Mutating a minibinder against the exodeoxyribonuclease VII small subunit

The target was the exodeoxyribonuclease VII small subunit from Flavobacteriales.

Target sequence: MSDKPSSIDENTSYDDAVLELQDILHQMQSTELGVDELTSRLQRASALLEFCQKRLTKTEAEVQAVLKRLGLEDVE

Starting binder: SWRQLREIQKGLPRRVRAKLEGLGGMLDTMESAVRAVRVLIEEVSDFADEYERRHPGDEEVRRDVEELRRALEDLRRAAAAALRRAEEAAR

Computed backbone of the complex, before any changes:
């Protein structure tokens, strides 16, 4: 089941992506992996981290928009 | 800022509070994940160095290790960007 190493389902939640990332990190520390498997898992970890960063950016933008609409963003 | 109306707190402030709590949770988990990634990067880098050392003159090993190191650098860069973004969002 390694035919989609870098594919991240668009329905994946932020929390699920972080959990998968943490699972990958744990496996790499606890399991004997060859160089190719390490490389593949690092590439997956990078993709997951970028996914999480994008979701964080989107959520922050949504929060900022709500705060502006309510007049609650008054600090520079 | 200031808000006292019960109706605002029931509908709008509750939704705003939930979004802020959600964002705070995301920032905490991002920070924790990046710290774990940085530890792993050091461990895999040490492995890569040892692996290459154990196979002197092997061109396929050299190429594989170089590919592994490139993946490590990409991950390091992604982790730094994610942490920087989380720190900016926290302000």
């Amino acid at each position: 089941m390694s035919d989609k190493p870098s594919s991240i389902d668009e329905n994946t939640s932020y929390d699920d992506a972080v959990l998968e990332l943490q699972d990958i990190l744990h496996q790499m520390q606890s399991t004997e992996l060859g160089v190719d498997e390490l490389t593949s898992r690092l590439q997956r970890a990078s993709a997951l981290l970028e996914f999480c960063q994008k979701r964080l950016t989107k959520t922050e933008a949504e929060v900022q928009a709500v705060l502006k609409r309510l007049g609650l963003e008054d600090v520079e | 800022s200031w808000r006292q109306l019960r109706e605002i707190q029931k509908g709008l402030p509750r939704r705003v509070r939930a979004k802020l709590e959600g964002l705070g949770g995301m920032l905490d988990t991002m920070e924790s994940a990046v710290r774990a990634v940085r530890v792993l990067i050091e461990e895999v880098s040490d492995f890569a160095d040892e692996y290459e050392r154990r196979h002197p003159g092997d061109e396929e090993v050299r190429r594989d290790v170089e590919e592994l190191r490139r993946a490590l650098e990409d991950l390091r860069r992604a982790a730094a960007a994610a942490l920087r973004r989380a720190e900016e969002a926290a302000r």

All structures here were modeled, so every effect on binding is a prediction rather than a measurement.

The first round made Val34Tyr and Val37Trp in the binder's second helix. Val34 grazed target Leu49, and Val37 sat against target Leu21 and Leu25. Computed binding fell sharply, and the starting design remained the baseline. Trp37 additionally reached target Ile24, Met28 and Ala45, but Tyr34 found no steady partner. One or both rings may have been too bulky for the helices to seat well.

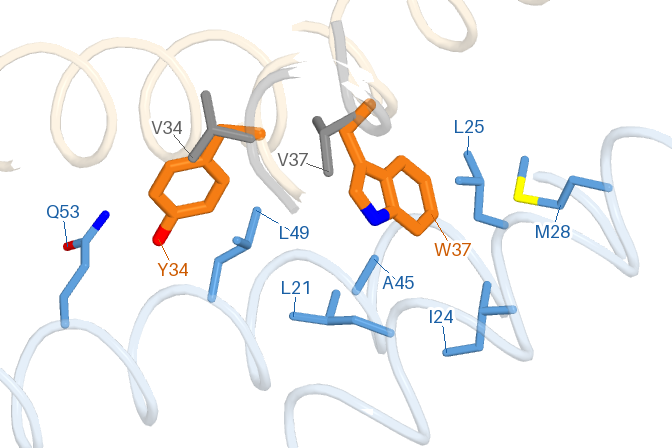
Val37Trp and Val34Tyr near target Leu21, Leu25, Met28 and Leu49, with old side chains gray, new ones orange and target residues blue. The close-ups each come from a single predicted structure, whose polar contacts are dashed; only those that persist from model to model count as bonds in the text.

Round two paired Glu43Leu in helix 2 with Glu67Ser in helix 3. Glu43 had hydrogen-bonded to target Gln29, while Glu67 only brushed target Thr39. The pair gave a predicted loss. Ser67 stayed marginal, and leucine could not make the bond to Gln29, which was the likelier cost.

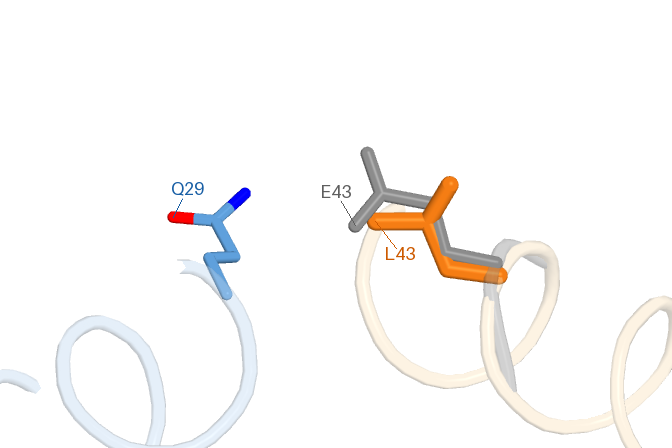
Glu43Leu beside target Gln29.

Next came Met26Trp and Ala82Asn. Met26, in helix 2, lay against target Tyr14, Arg55, Leu56 and Thr59; Ala82, in helix 3, skimmed target Leu49 and Gln53. This variant was predicted to bind far worse. Trp26 kept a backbone hydrogen bond to Tyr14 but lost Arg55 and Thr59, and Asn82 added nothing. A rigid ring probably could not follow the surface as methionine had.

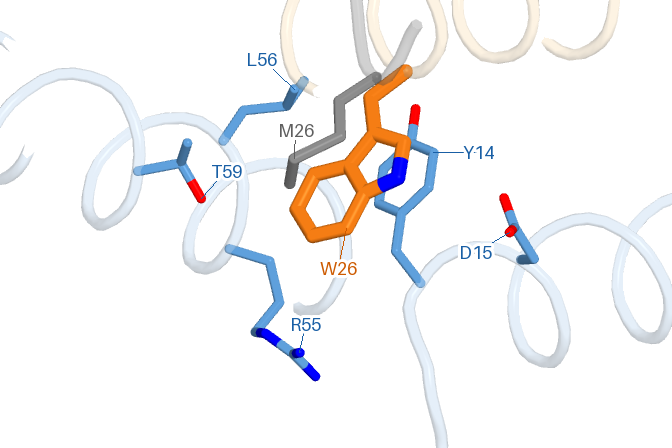
Met26Trp among target Tyr14, Arg55, Leu56 and Thr59.

In round four, Ala36Met changed a helix 2 residue just touching target Leu25, and Leu75Asn a helix 3 residue resting on target Ala45 and Ser46. Computed binding went down. Met36 reached target Gln22 and Leu25, while Asn75 hydrogen-bonded to the target backbone at Leu42 and Ser46 but left Ala45. Those bonds may not have repaid the cost of burying an amide in place of leucine.

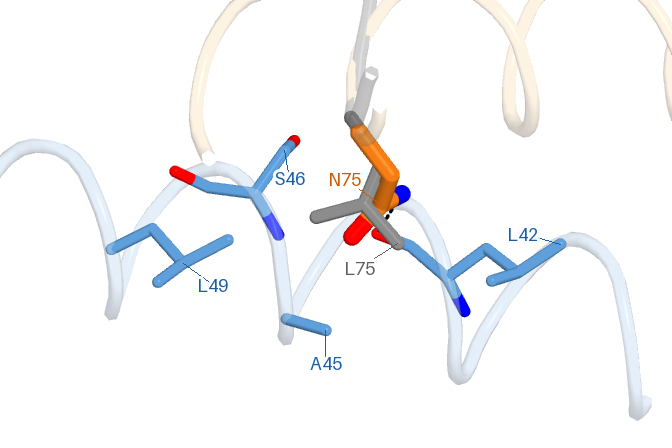
Leu75Asn near target Leu42, Ala45 and Ser46.

Thr29Glu and Ala79Phe followed. Thr29 had hydrogen-bonded to target Tyr14, and Ala79 scarcely met target Leu49. Predicted binding was about level, so the baseline stood. Glu29 traded the bond for packing against target Tyr14 and Val18, but approached the like charge of target Asp15, effects that perhaps cancelled. Phe79 remained peripheral.

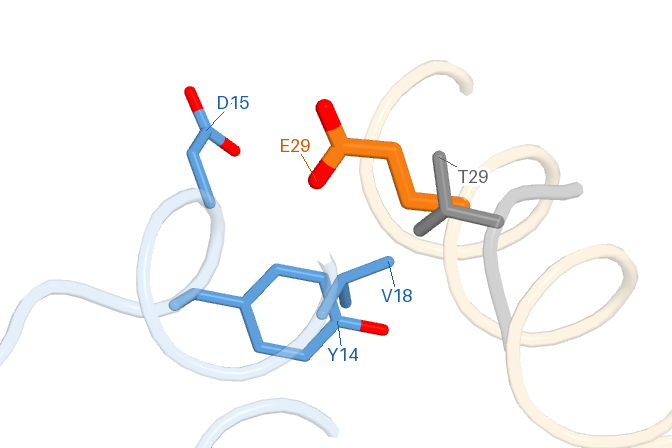
Thr29Glu with target Tyr14, Asp15 and Val18.

Round six combined Leu40Val, at a helix 2 contact with target Leu25 and Met28, and Ala71Ile, at a helix 3 contact with target Leu42. The predicted loss was large. Both kept their partners, with Val40 adding target Gln29 and Ile71 adding target Thr39 and Gln43. However, binder Leu68 came away from target Val35 and Thr39, suggesting that the bulkier isoleucine nearby wedged the helices apart.

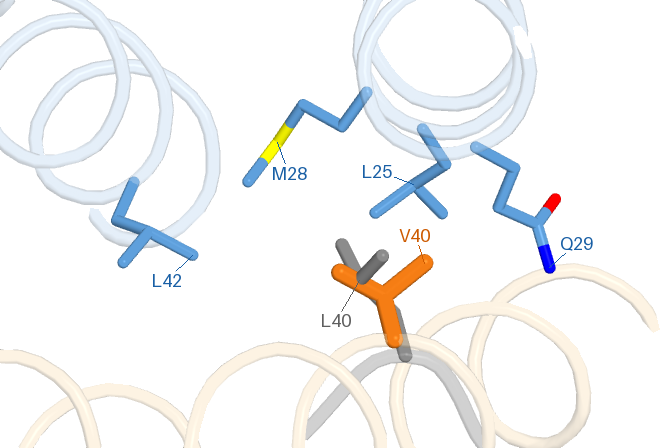
Leu40Val near target Leu25, Met28, Gln29 and Leu42.

Ala36Lys and Leu75Tyr then revisited the alanine near target Leu25 and the leucine on target Ala45 and Ser46. Computed binding dropped steeply. The binder could not be placed reliably, so there were no contacts to interpret, though tyrosine may simply have been too large for the leucine's space.

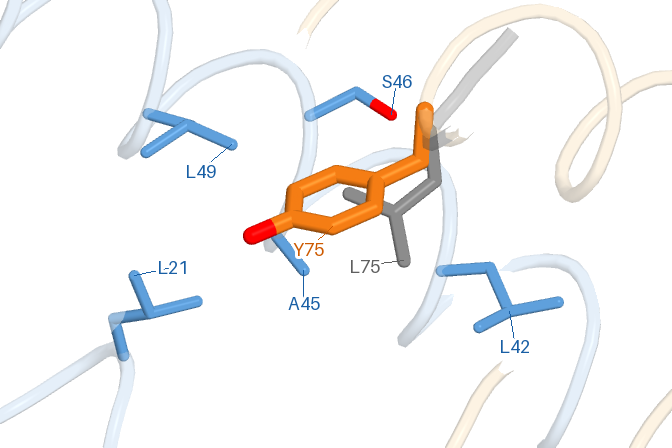
Leu75Tyr laid onto the baseline pose, near target Leu42, Ala45, Ser46 and Leu49.

Round eight made Leu20Met and Ala82Leu. Both old residues made only glancing contact, Leu20 with target Val63 and Ala82 with target Leu49 and Gln53. The prediction hardly moved, and neither mutation was kept. Both new side chains packed against those partners, but binder Val16 lost target Leu70, possibly offsetting the benefit.

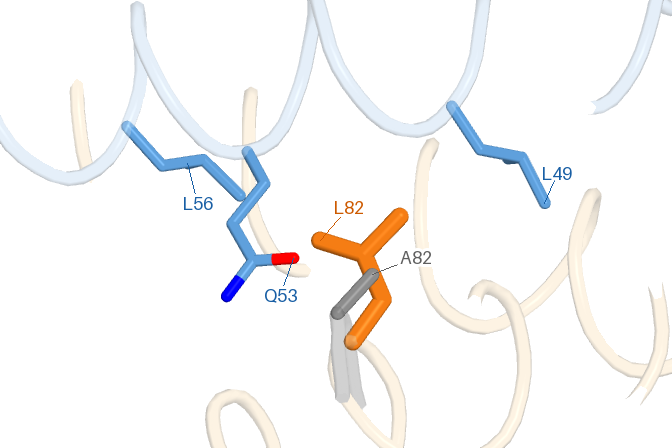
Ala82Leu beside target Leu49, Gln53 and Leu56.

Tyr51Met and Leu68Val altered two residues that converged on target Val35 from helices 2 and 3, with Leu68 also covering target Leu38 and Thr39. A large predicted loss resulted. Met51 had no stable contact, Val68 held only Leu38, and binder Phe47 also let go of Val35. The smaller side chains apparently left this hydrophobic patch uncovered.

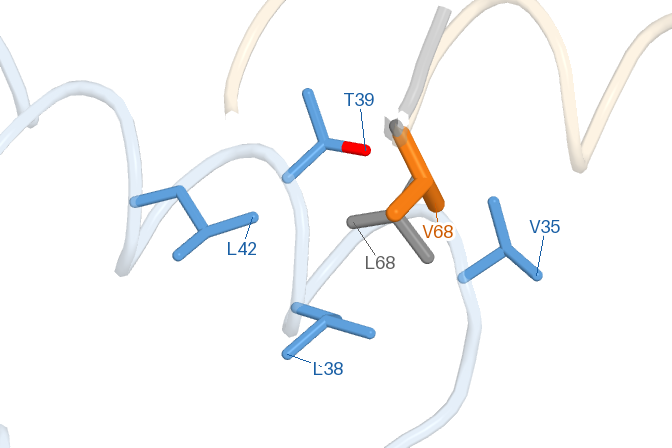
Leu68Val near target Val35, Leu38 and Thr39.

Round ten introduced Met26Asp and Met30Ile. Both methionines lay on target Tyr14, with Met26 extending to target Arg55, Leu56 and Thr59, and Met30 to target Cys52. Binding was predicted to be far worse. Ile30 retained its partners whereas Asp26 held none, so the short, charged aspartate was the more probable cause.

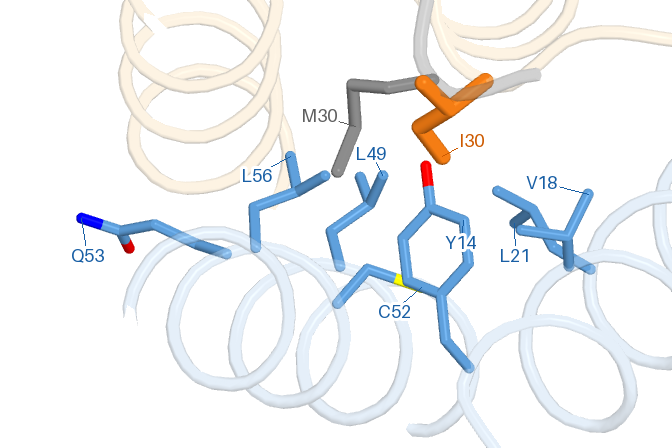
Met30Ile among target Tyr14, Leu49, Cys52 and Leu56.

Leu72Phe and Ala78Lys, both in helix 3, replaced residues touching target Leu42 and Leu49, respectively. Computed binding was essentially unchanged, as was the baseline. Phe72 stayed on Leu42. Lys78 turned to target Ser46 and formed a salt bridge with target Glu50, but binder Arg85 lost its bridge to target Glu60, plausibly an even trade.

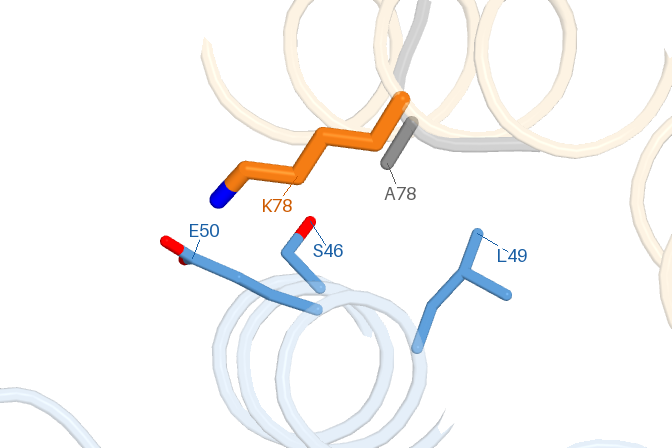
Ala78Lys with target Ser46, Leu49 and Glu50.

Round twelve made Val16Ser and Leu23Val early in helix 2. Val16 had contacted target Val66 and Leu70, and Leu23 target Thr59, Glu60 and Val63. Computed binding declined. Ser16 barely reached its neighbors and Val23 kept only Thr59, so reduced hydrophobic coverage probably explained it.

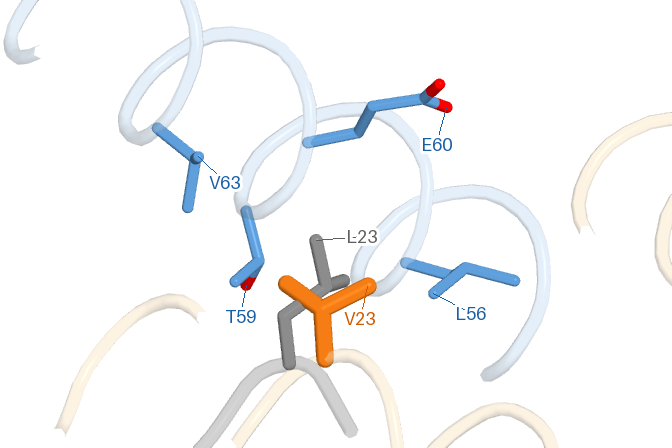
Leu23Val near target Thr59, Glu60 and Val63.

Trp2Phe and Asp64Arg came next. Trp2, in helix 1, had no lasting target contact, while Asp64, in helix 3, sat close to target Asp36. The variant was predicted to bind better and became the baseline, carrying both mutations forward. Phe2 remained off the interface, but Arg64 formed a salt bridge with Asp36. Turning repulsion into attraction was the likely reason, although it was not tested alone.

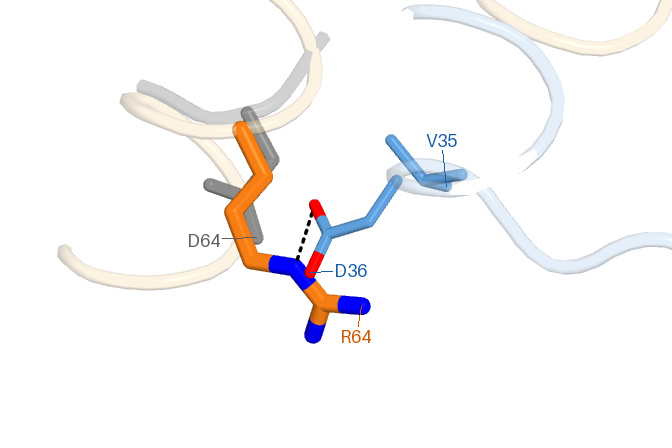
Asp64Arg beside target Val35 and Asp36.

Round fourteen tried Met30Thr and Asp46Arg in helix 2. Met30 lay against target Tyr14 and Cys52, and Asp46 had no regular partner. The result was a predicted loss. Thr30 hydrogen-bonded to Tyr14 and touched target Leu56 but left Cys52, while Arg46 stayed unengaged. Binder Arg85 also lost its hydrogen bond to target Thr57. A small polar residue seemed a poor substitute for methionine's packing.

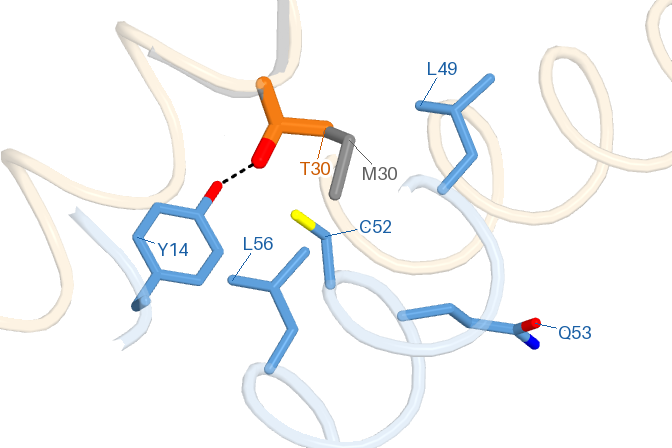
Met30Thr among target Tyr14, Cys52 and Leu56.

Arg64Trp and Leu75Arg changed the residue bridging to target Asp36 and the leucine on target Ala45 and Ser46. Computed binding went far down, and the model gave no dependable arrangement. Tryptophan could not have kept the salt bridge, and arginine may have put a charge in a snug site, but the effects could not be separated.

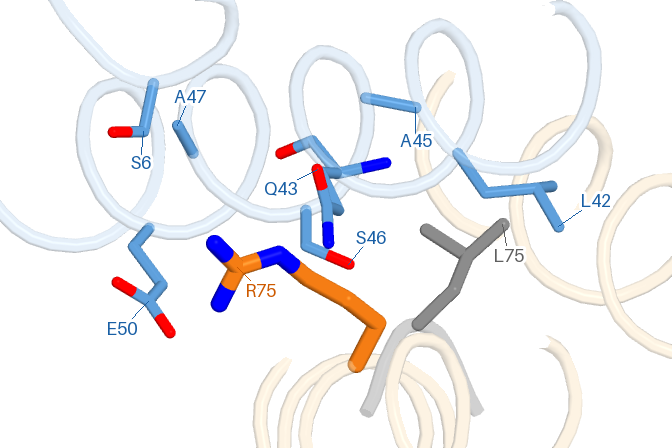
Leu75Arg superimposed on the baseline pose, near target Leu42, Ala45, Ser46 and Glu50.

Round sixteen returned to the methionines around target Tyr14 with Met26Ser and Met30Val. The predicted loss was severe, and the binder's placement became uncertain. Shortening both side chains presumably removed too much of the packing around the tyrosine.

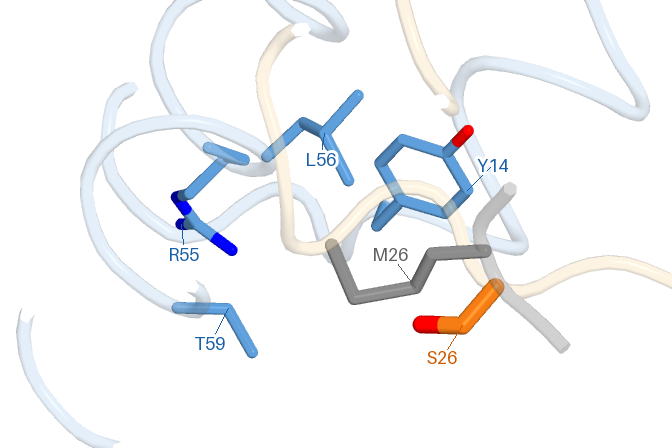
Met26Ser laid onto the baseline pose, with target Tyr14, Arg55, Leu56 and Thr59.

Ala33Met and Leu72Glu followed. Ala33, in helix 2, lightly touched target Leu21 and Leu25, and Leu72 rested on target Leu42. Computed binding held steady, and the baseline was retained. Met33 packed against target Val18 and Leu21, perhaps compensating for Glu72 nearly losing Leu42.

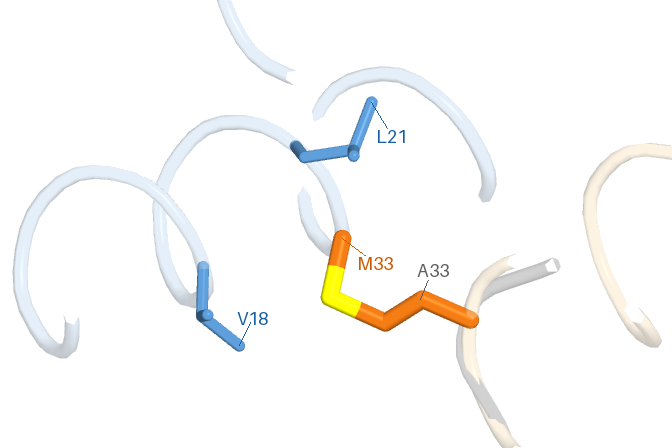
Ala33Met beside target Val18 and Leu21.

Round eighteen paired Leu40Val with Asp74Arg. Leu40 contacted target Leu25 and Met28, while Asp74, in helix 3, grazed target Ser46. Computed binding went up, and both mutations entered the baseline. Val40 again added target Gln29, and Arg74 lay along Ser46 and made a salt bridge with target Glu50, a plausible source of the gain. Valine's acceptance here also pointed toward Ala71Ile as the problem in round six.

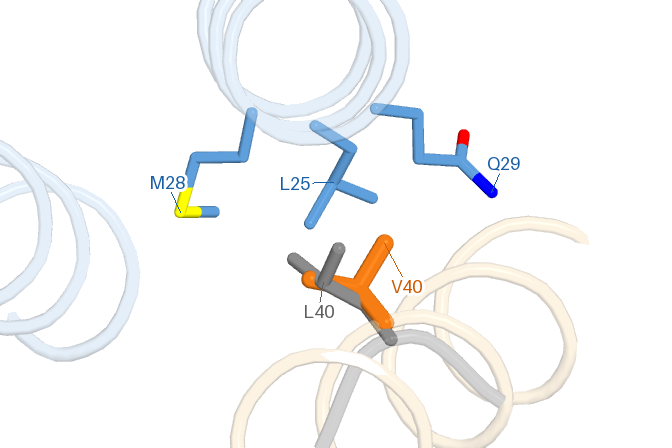
Leu40Val with target Leu25, Met28 and Gln29.

Round nineteen made Leu5Ile in helix 1 and Gly22Arg in helix 2. Leu5 had touched target Leu67, and Gly22 had no consistent contact. There was no appreciable predicted change, and neither was adopted. Arg22 bridged to target Asp15 while Ile5 lost Leu67, so the two may have balanced out.

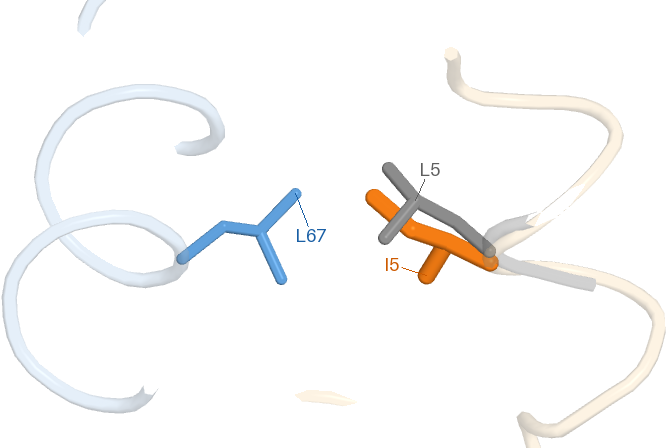
Leu5Ile beside target Leu67.

The best design was the one from round eighteen, carrying Trp2Phe, Leu40Val, Asp64Arg and Asp74Arg. It was predicted to bind far better than the start, with a confidently modeled interface.

Final binder: SFRQLREIQKGLPRRVRAKLEGLGGMLDTMESAVRAVRVVIEEVSDFADEYERRHPGDEEVRRRVEELRRALERLRRAAAAALRRAEEAAR

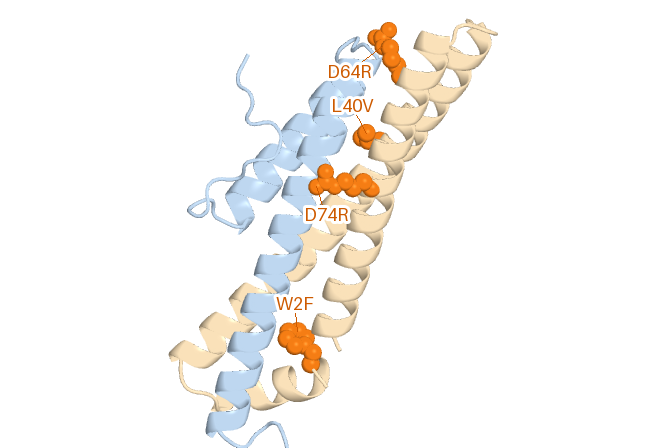
The final complex, with the target pale blue, the binder pale orange and side chains that differ from the start as orange spheres.

The predictions favored a long, mostly hydrophobic face on binder helices 2 and 3. On helix 2, that meant flexible methionines at 26 and 30 around target Tyr14, Val16 and Leu23 along the target's Thr59 to Leu70 stretch, modest aliphatic residues at 37 and 40 against target Leu25, and a hydrogen-bonding partner at 43 for target Gln29. Binder Phe47, Tyr51 and Leu68 covered the patch around target Val35, while position 75 appeared to need leucine and position 71 a small residue.

Both predicted gains included an arginine facing a target acid, at binder 64 for Asp36 and binder 74 for Glu50, though new salt bridges brought no net benefit when other contacts were lost. Since mutations came in pairs, these preferences remained inferences. The predictions argued against shortening the main hydrophobic side chains or making them polar, and against crowding already packed positions such as 26, 37 and 75 with large rings.